# An antibody Fv against a DUF3786 domain-containing protein

Let's begin with our starting design, an antibody Fv that sits across loops, strands and a helix of its target, a DUF3786 domain-containing protein.

Here is the Fv: VH: QVQLVQSGAEVKKPGASVKVSCKAFGYTFTKHFIHWVRQAPGQGLEWVGWIRPKDGDTRYAQKFQGRVTMTRDTSISTAYMELSRLRSDDTAVYYCARPYGRNTIYFDSWGQGTMVTVSS VL: DIQMTQSPSSVSASVGDRVTIACQASQYIDNELNWYQQRPGKAPQLLIYAANTLHSGVPSRFSGSGSGTDFTLTINSLQPEDFATYYCQQGFISPVTFGGGTKLEIK

And here is the target: MGLKDKKLVNLQEIEGAVSPHTRQIDMALKTRKEALEYVADVPKLAEFIGGKAESLGIGEDWAISKEIFPGVQVFFIFNRADDEFPSNLRVLFSGDRIKLMKGEDLAGFVILYVIHMLRYVRDSNPGKQLPEVCYRV

Here is the predicted structure of the unmutated complex.
């Protein structure tokens, strides 16, 4: 069984049409996504947060899955900036136990692991001037 | 200028195999997935699978699992799709396409298509 | 897999008409819905990505709207070159999936 075959959903699919925690997640990702441009070794980032590098086939530069609760995974999906677009970070969820999680808790785990990724960025880039958010971890 | 150039039309008997090529120009081949999409005459678009050229990882639609193999040769920026045990309902135009995008994957470049005809 | 339901399957219209085509996803896909035009014998061509963003070179008479599960493509003031088949496609997750198509025919 591969994670590539898992149904991936956004928070709105979990919380319903009124998804009060979608904005919370979006803001946390928006303020931190540019720091992830400094990741050179994606497998090592995945290992650092206790997750797994993934191939999703949706145009991503990289994706990392993390089991945040038994039967519940979060997928972090990143695209690097280029001439046309700024960098982008988004999350999707998977797992047969998603319904056991509150949207508030899912948002909390997303923020926790994004911050953990920023710790990796800080630790793996000594001597570089990084985005300010990397120093508030 | 991004361009995908596919191999020419094929006529096959039932039970045979076909291998279609897709050569990429105008971008770094290993930075983008290649998707394969087919279209039977008068029908809609059907996703077959993707390959990641960087490492050769693949994913196939369940319908084609066990009959399709996608490969690539990074030295010549070329992706391949091989379909085995052909049936008459495999008659279609086969397209390769390059995904692009940030918040959504979209196909900004398509090959010209390869007609595969399976007839007895 | 995300099922894309496109309607109508065909529509007859005259030059100058306004046409709308609907597309519905079987789950929430944010704004990750794309539209393609396909002329007979040609590969599909991208018209609109991310629900409402026109691809480079696409005439302004084309527009897209919607988010979540329900999306529309609108063609204002139909031109002779617009008679083609139109497909929606979700780009939210793999496997990417397409609507069944809408054939736009001249009345």
């Amino acid at each position: 069984m591969g994670l590539k075959d898992k149904k991936l959903v956004n928070l709105q699919e979990i919380e319903g049409a009124v998804s009060p925690h979608t904005r919370q997640i979006d803001m946390a990702l928006k303020t931190r996504k540019e720091a992830l441009e400094y990741v050179a070794d994606v497998p090592k980032l995945a290992e650092f947060i206790g997750g797994k590098a993934e191939s999703l086939g949706i145009g991503e530069d990289w994706a990392i899955s993390k089991e945040i609760f038994p039967g519940v995974q979060v997928f972090f999906i990143f695209n690097r900036a280029d001439d046309e677009f700024p960098s982008n970070l988004r999350v999707l969820f998977s797992g047969d136990r998603i319904k056991l999680m509150k949207g508030e808790d899912l948002a909390g785990f997303v923020i926790l692991y994004v911050i953990h990724m920023l710790r990796y960025v800080r630790d793996s880039n000594p001597g570089k001037q990084l985005p300010e958010v990397c120093y508030r971890v | 200028q991004v361009q995908l150039v596919q191999s020419g039309a094929e006529v096959k008997k039932p039970g045979a195999s076909v291998k279609v090529s897709c050569k990429a120009f105008g971008y770094t081949f290993t930075k983008h997935f290649i998707h394969w999409v087919r279209q039977a005459p008068g029908q809609g678009l059907e996703w077959v699978g993707w390959i990641r050229p960087k490492d050769g990882d693949t994913r196939y639609a369940q319908k084609f699992q066990g009959r399709v193999t996608m490969t690539r040769d990074t030295s010549i920026s070329t992706a391949y799709m091989e379909l085995s045990r052909l049936r008459s309902d495999d008659t279609a135009v086969y397209y390769c396409a390059r995904p692009y995008g940030r918040n959504t994957i979209y196909f900004d470049s398509w090959g010209q298509g390869t007609m595969v005809t399976v007839s007895s | 897999d995300i099922q894309m339901t496109q309607s109508p399957s065909s529509v007859s219209a005259s030059v100058g008409d306004r046409v709308t085509i609907a597309c519905q996803a079987s789950q929430y896909i944010d704004n990750e819905l794309n539209w393609y035009q396909q002329r007979p014998g040609k590969a599909p061509q991208l018209l609109i990505y991310a629900a409402n963003t026109l691809h480079s070179g696409v005439p302004s008479r084309f527009s897209g709207s919607g988010s979540g599960t329900d999306f529309t493509l609108t063609i204002n003031s139909l031109q002779p070159e617009d008679f083609a088949t139109y497909y929606c496609q979700q780009g939210f997750i793999s496997p990417v999936t397409f609507g069944g198509g809408t054939k736009l025919e001249i009345k």

Numbering is sequential along each chain. I'll mark binder residues VH or VL; unmarked residues are the target's.

VH F33, VH H35 and VH W50 gather around the target loop from S55 to E60. CDR-H3 reaches the stretch from N79 to R90, while VL covers L8 to A17 and also meets R90 and L92. All structures and outcomes here are predictions, untested by experiment. Each design is made from the best so far, which I'll call the template.

## The VH arginines and CDR-L3

Following VH R59K+R102P, the complex shows severely impaired predicted binding. In the template, VH R59 hydrogen-bonds to the backbone of K4. VH R102 forms a salt bridge with D82 and bonds to the backbones of R80 and P86. Proline can do neither, which makes it my suspect, but the mutations come together and the variant has no reliable structure to inspect.

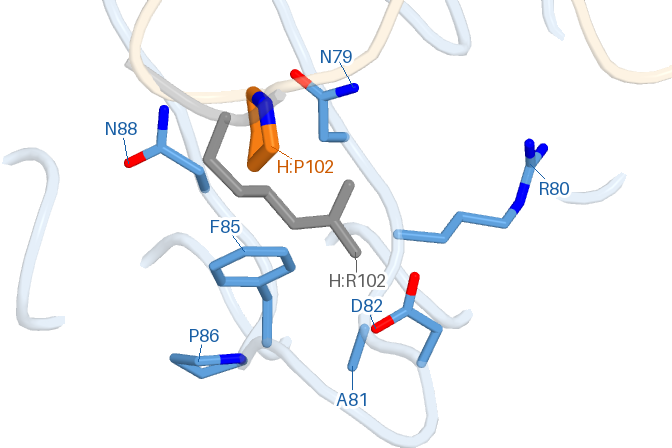
VH R102P laid onto the earlier pose near D82, F85 and P86, with the old side chain gray, the new one orange and the target blue. Only one of the repeated predictions is pictured each time, with dashes for its possible hydrogen bonds; the text follows the consensus of the predictions, so the two can differ.

After VH R59E + VL S94K, the binder is expected to hold on far more loosely than the template does. The model cannot place it with confidence. Lysine may be too long for the spot where VL S94 grazes L56, G57 and I58, though reversing the charge at VH 59 could also matter.

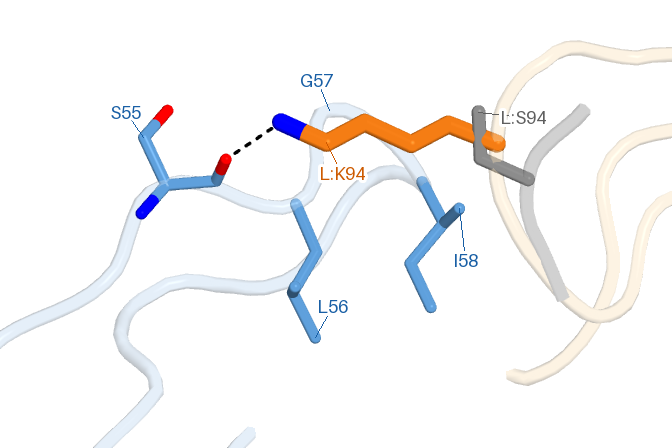
VL S94K beside target S55, L56, G57 and I58.

If you make VL I93V in this binder, predicted binding goes down sharply. The isoleucine rests against L8, and with valine no dependable binding mode emerges. That is a large effect for one carbon, and the contacts don't explain it.

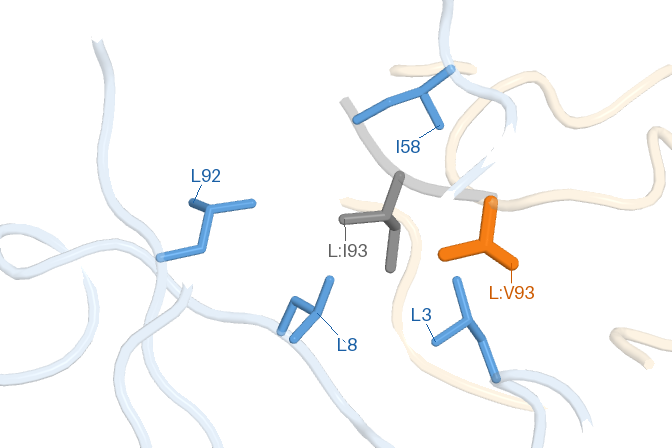
VL I93V with target L3, L8, I58 and L92.

## CDR-H3 and the acidic loop

Versus the template, still our starting design, VH Y100R is predicted to bind about equally well. Tyrosine's hydrogen bond to D82 gives way to a salt bridge with E84, and both side chains lie against F85. It looks like an even trade, and we keep tyrosine.

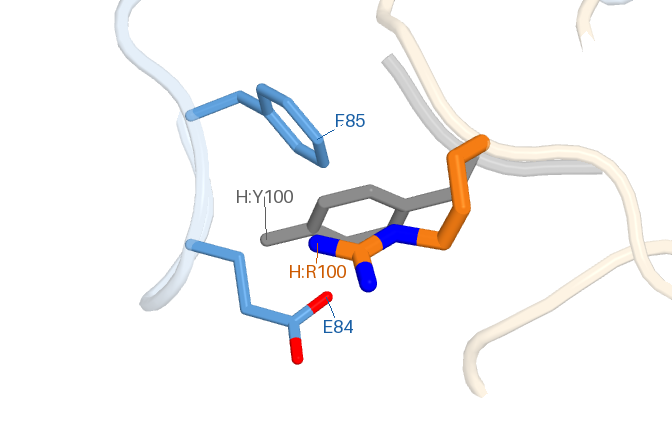
VH Y100R near target E84 and F85, with the old binder laid onto the new pose.

Following VH R102K, the complex shows essentially unchanged binding in the model. Lysine keeps the D82 salt bridge and the bond to R80's backbone; the bond to P86 goes, and its own backbone bonds to N88. A long, positive side chain seems sufficient here. Arginine stays in the template.

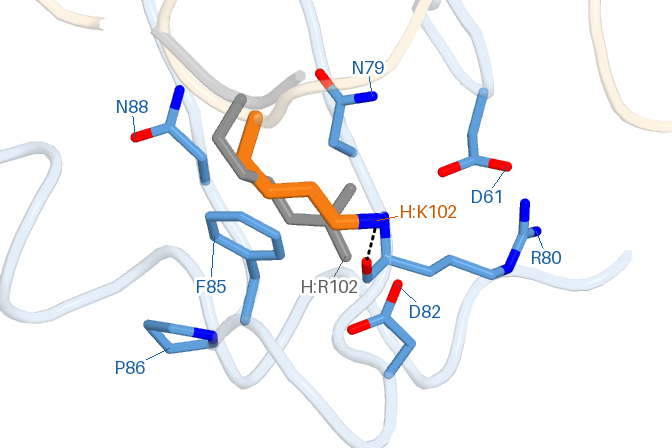
VH R102K among target N79, R80, D82, F85, P86 and N88.

## Around R90 and the neighbouring loops

After VL E32Y, the binder is predicted to hold on more tightly than the template does. We exchange a salt bridge with R90 for a ring lying against it, and VL F92 now meets R90 too. Arginine's flat, charged end pairs well with aromatic rings, which may be the reason. Contacts also shift in VH, where hydrogen bonds to S55 and D82 are lost. This becomes our template.

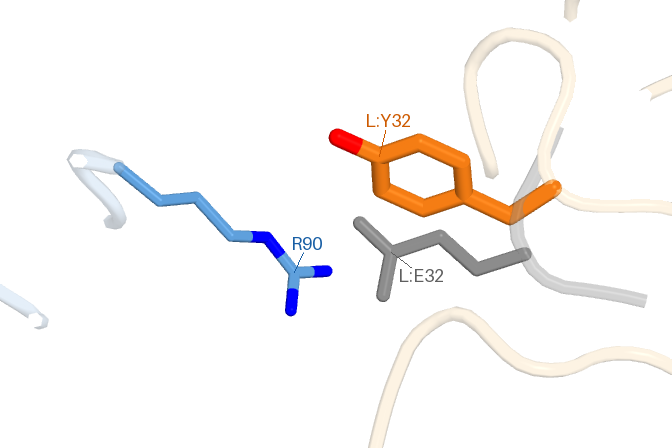
VL E32Y beside target R90.

If you make VH G101Y+I105L, computed binding drops steeply. In the template, VH G101 just brushes F85, and VH I105 brushes I58. The variant has no trustworthy placement, so I can only suggest that tyrosine crowds the loop or that leucine's different branching fits poorly.

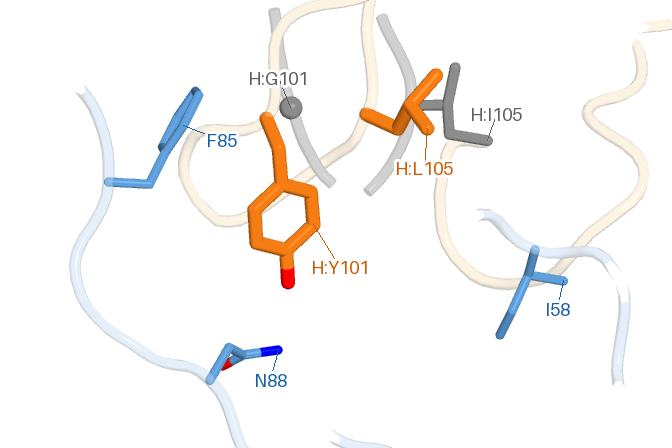
VH G101Y+I105L laid onto the earlier pose, with target I58, F85 and N88.

Versus the template, VL Y28I+F92I is predicted to bind far worse. VL Y28 normally spreads over Q12, E13 and A17, and VL F92 over N10, R90 and L92. Without those rings, the model finds no convincing complex. Isoleucine is hydrophobic too, so perhaps a broad, flat shape matters at one or both sites.

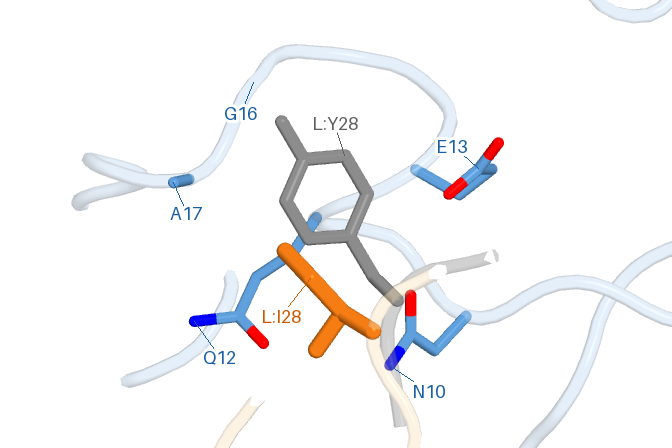
VL Y28I with target N10, Q12, E13 and A17.

Following VH R102Y+N103Y, modelled binding is badly impaired. We remove the charge that pairs with D82, along with the small amide that hydrogen-bonds to N79 and N88. Two bulky rings probably cannot replace those interactions, but the resulting structure is too uncertain to say which does the harm.

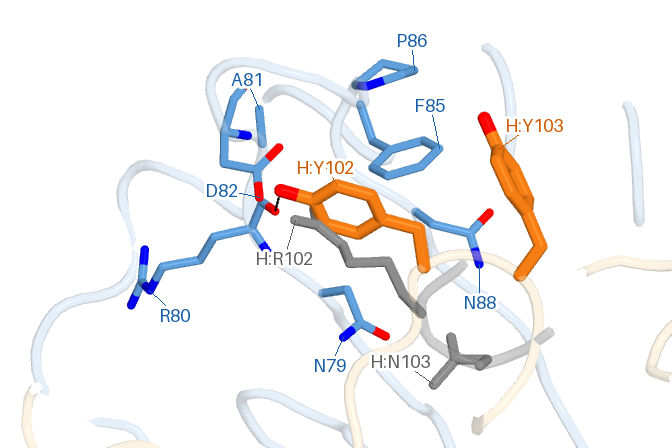
VH R102Y+N103Y near target N79, D82, F85 and N88.

## The glycine-rich loop

After VH F33Y+P99V, the binder is expected to hold on far more tightly than the template does. Where VH F33 leaned only on G59, tyrosine lies along G57, G59 and E60, hydrogen-bonding to E60 and to the backbones of L56 and G57. Glycines leave a backbone exposed, which plausibly suits a ring tipped with a hydroxyl.

VH V99 lightly touches the same loop, where proline had no steady contact, and VH H35 regains a bond to G57's backbone. Tyrosine makes the more visible change, but valine could be reshaping CDR-H3, so the credit belongs to the pair. We carry both forward.

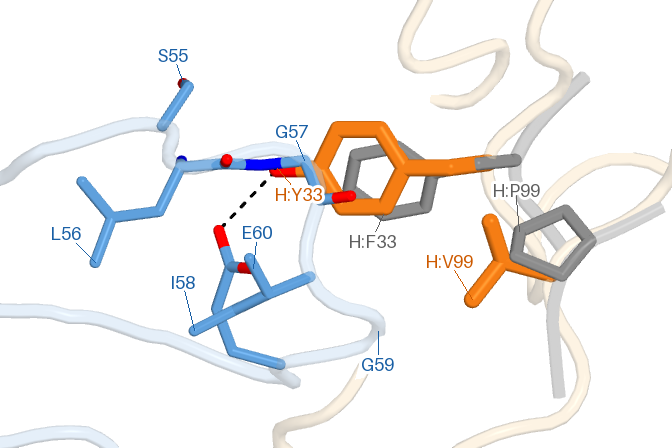
VH F33Y+P99V along target S55 to E60, with the old binder laid onto the new pose.

## The flanks at D82 and Q12

If you make VH R102K in this new template, predicted binding stays roughly put. Lysine gives up hydrogen bonds to N79 and P86 but still reaches D82, R80 and F85. Again, charge and reach seem to be what count, and we keep arginine.

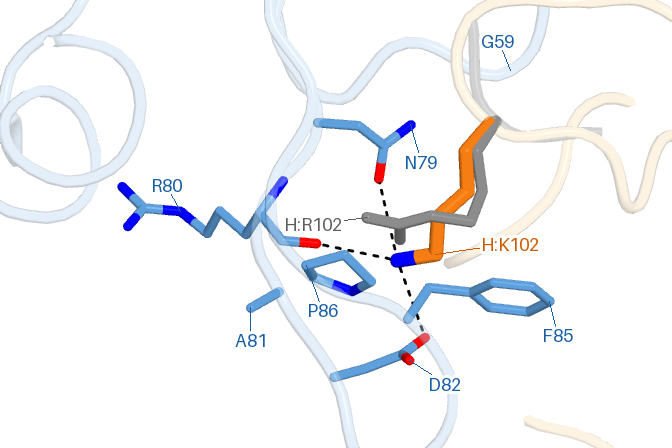
VH R102K with target N79, R80, D82, F85 and P86.

Versus the template, VH R59E + VL Y28D binds worse in the model. The glutamate still rests against K4, as arginine did. The aspartate gains a hydrogen bond to N10 but no longer covers E13 and A17, and elsewhere VL S94 loses its bond to L56's backbone. Lost ring surface, or negative charge near E13, may be the cost, although neither mutation is tested alone.

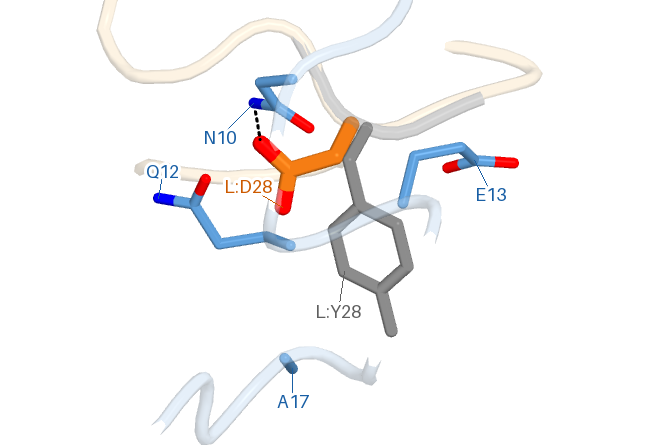
VL Y28D beside target N10, Q12, E13 and A17.

## Around I58 and L8

Following VH I105L + VL S94F, the complex shows greatly weakened predicted binding. VH I105 had been resting on I58, with VL S94 bonding to L56's backbone; now the model cannot settle on an arrangement. Phenylalanine adds bulk and has no hydroxyl to offer. But VH I105L also appeared in an earlier failed pair, so either could be responsible.

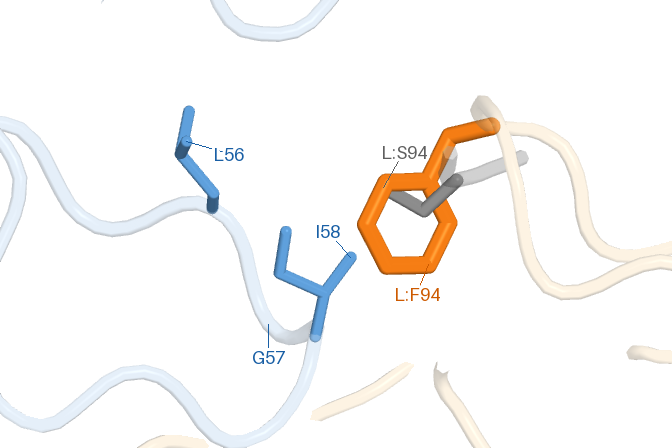
VL S94F beside target L56, G57 and I58.

After VH I105V + VL I93V, the binder is predicted to grip more tightly than the template does. The valines touch I58 and L8 respectively, just as the isoleucines did, so the contacts don't explain the gain. Remember that VL I93V alone was very damaging in the starting design. Its effect apparently depends on the residues around it. This pair joins the template.

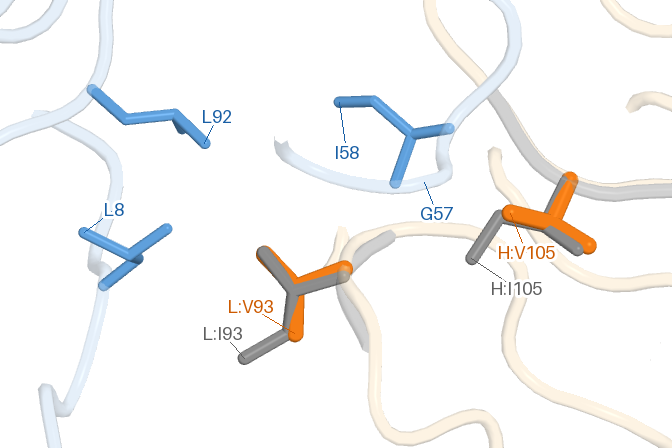
VH I105V + VL I93V with target L8, G57, I58 and L92.

If you make VH N103Y + VL Y28S, expected binding goes down a long way. VH N103 sits in a web of hydrogen bonds with I58, I77, N88 and R90, whereas tyrosine makes no lasting contact. Its neighbours suffer too: VH R102 loses its bond to N79, and VH T104 its backbone bond to I58. I infer that the ring doesn't fit. Meanwhile VL S28 bonds to N10 and Q12 but gives up A17, which may add to the loss. The template stands.

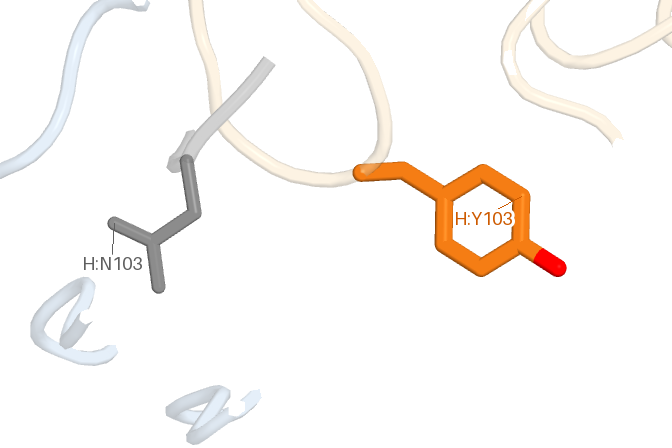
VH N103Y, with the old binder laid onto the new pose.

## The interface as a whole

Our best design carries VH F33Y+P99V+I105V and VL E32Y+I93V, and its predicted binding is far better than the starting design's, with a confidently modelled interface.

Here is its sequence: VH: QVQLVQSGAEVKKPGASVKVSCKAFGYTFTKHYIHWVRQAPGQGLEWVGWIRPKDGDTRYAQKFQGRVTMTRDTSISTAYMELSRLRSDDTAVYYCARVYGRNTVYFDSWGQGTMVTVSS VL: DIQMTQSPSSVSASVGDRVTIACQASQYIDNYLNWYQQRPGKAPQLLIYAANTLHSGVPSRFSGSGSGTDFTLTINSLQPEDFATYYCQQGFVSPVTFGGGTKLEIK

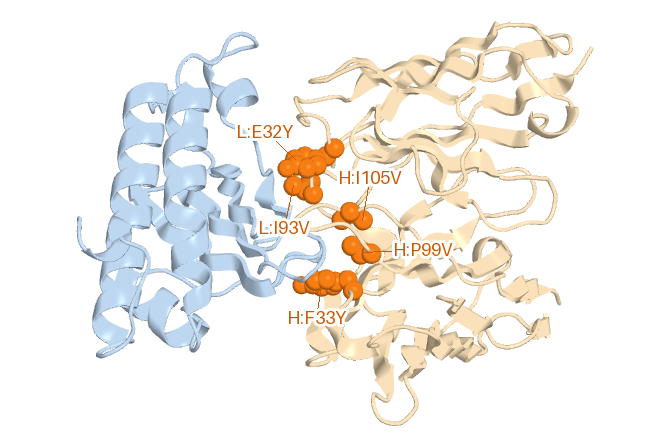
The final complex, with the target pale blue, the binder pale orange and side chains that differ from the start as orange spheres.

So what does this target want? Along the glycine-rich loop, the predictions favor tyrosine at VH 33 together with valine at VH 99, supported by VH H35 and VH W50. In CDR-H3, they favor arginine or lysine at VH 102 for D82, and a compact asparagine at VH 103, while VH 100 accepts tyrosine or arginine. They favor aromatic rings at VL 32 and VL 92 around R90, and at VL 28 over Q12 and E13. Valines at VH 105 and VL 93 suit I58 and L8, at least together in this background.

They argue against shortening VL 93 alone in the starting design. Less firmly, since these mutations came in pairs, they suggest avoiding bulk at VH 101, VH 103 and VL 94, leucine at VH 105, removal of the VL rings, and loss of the positive charge at VH 102.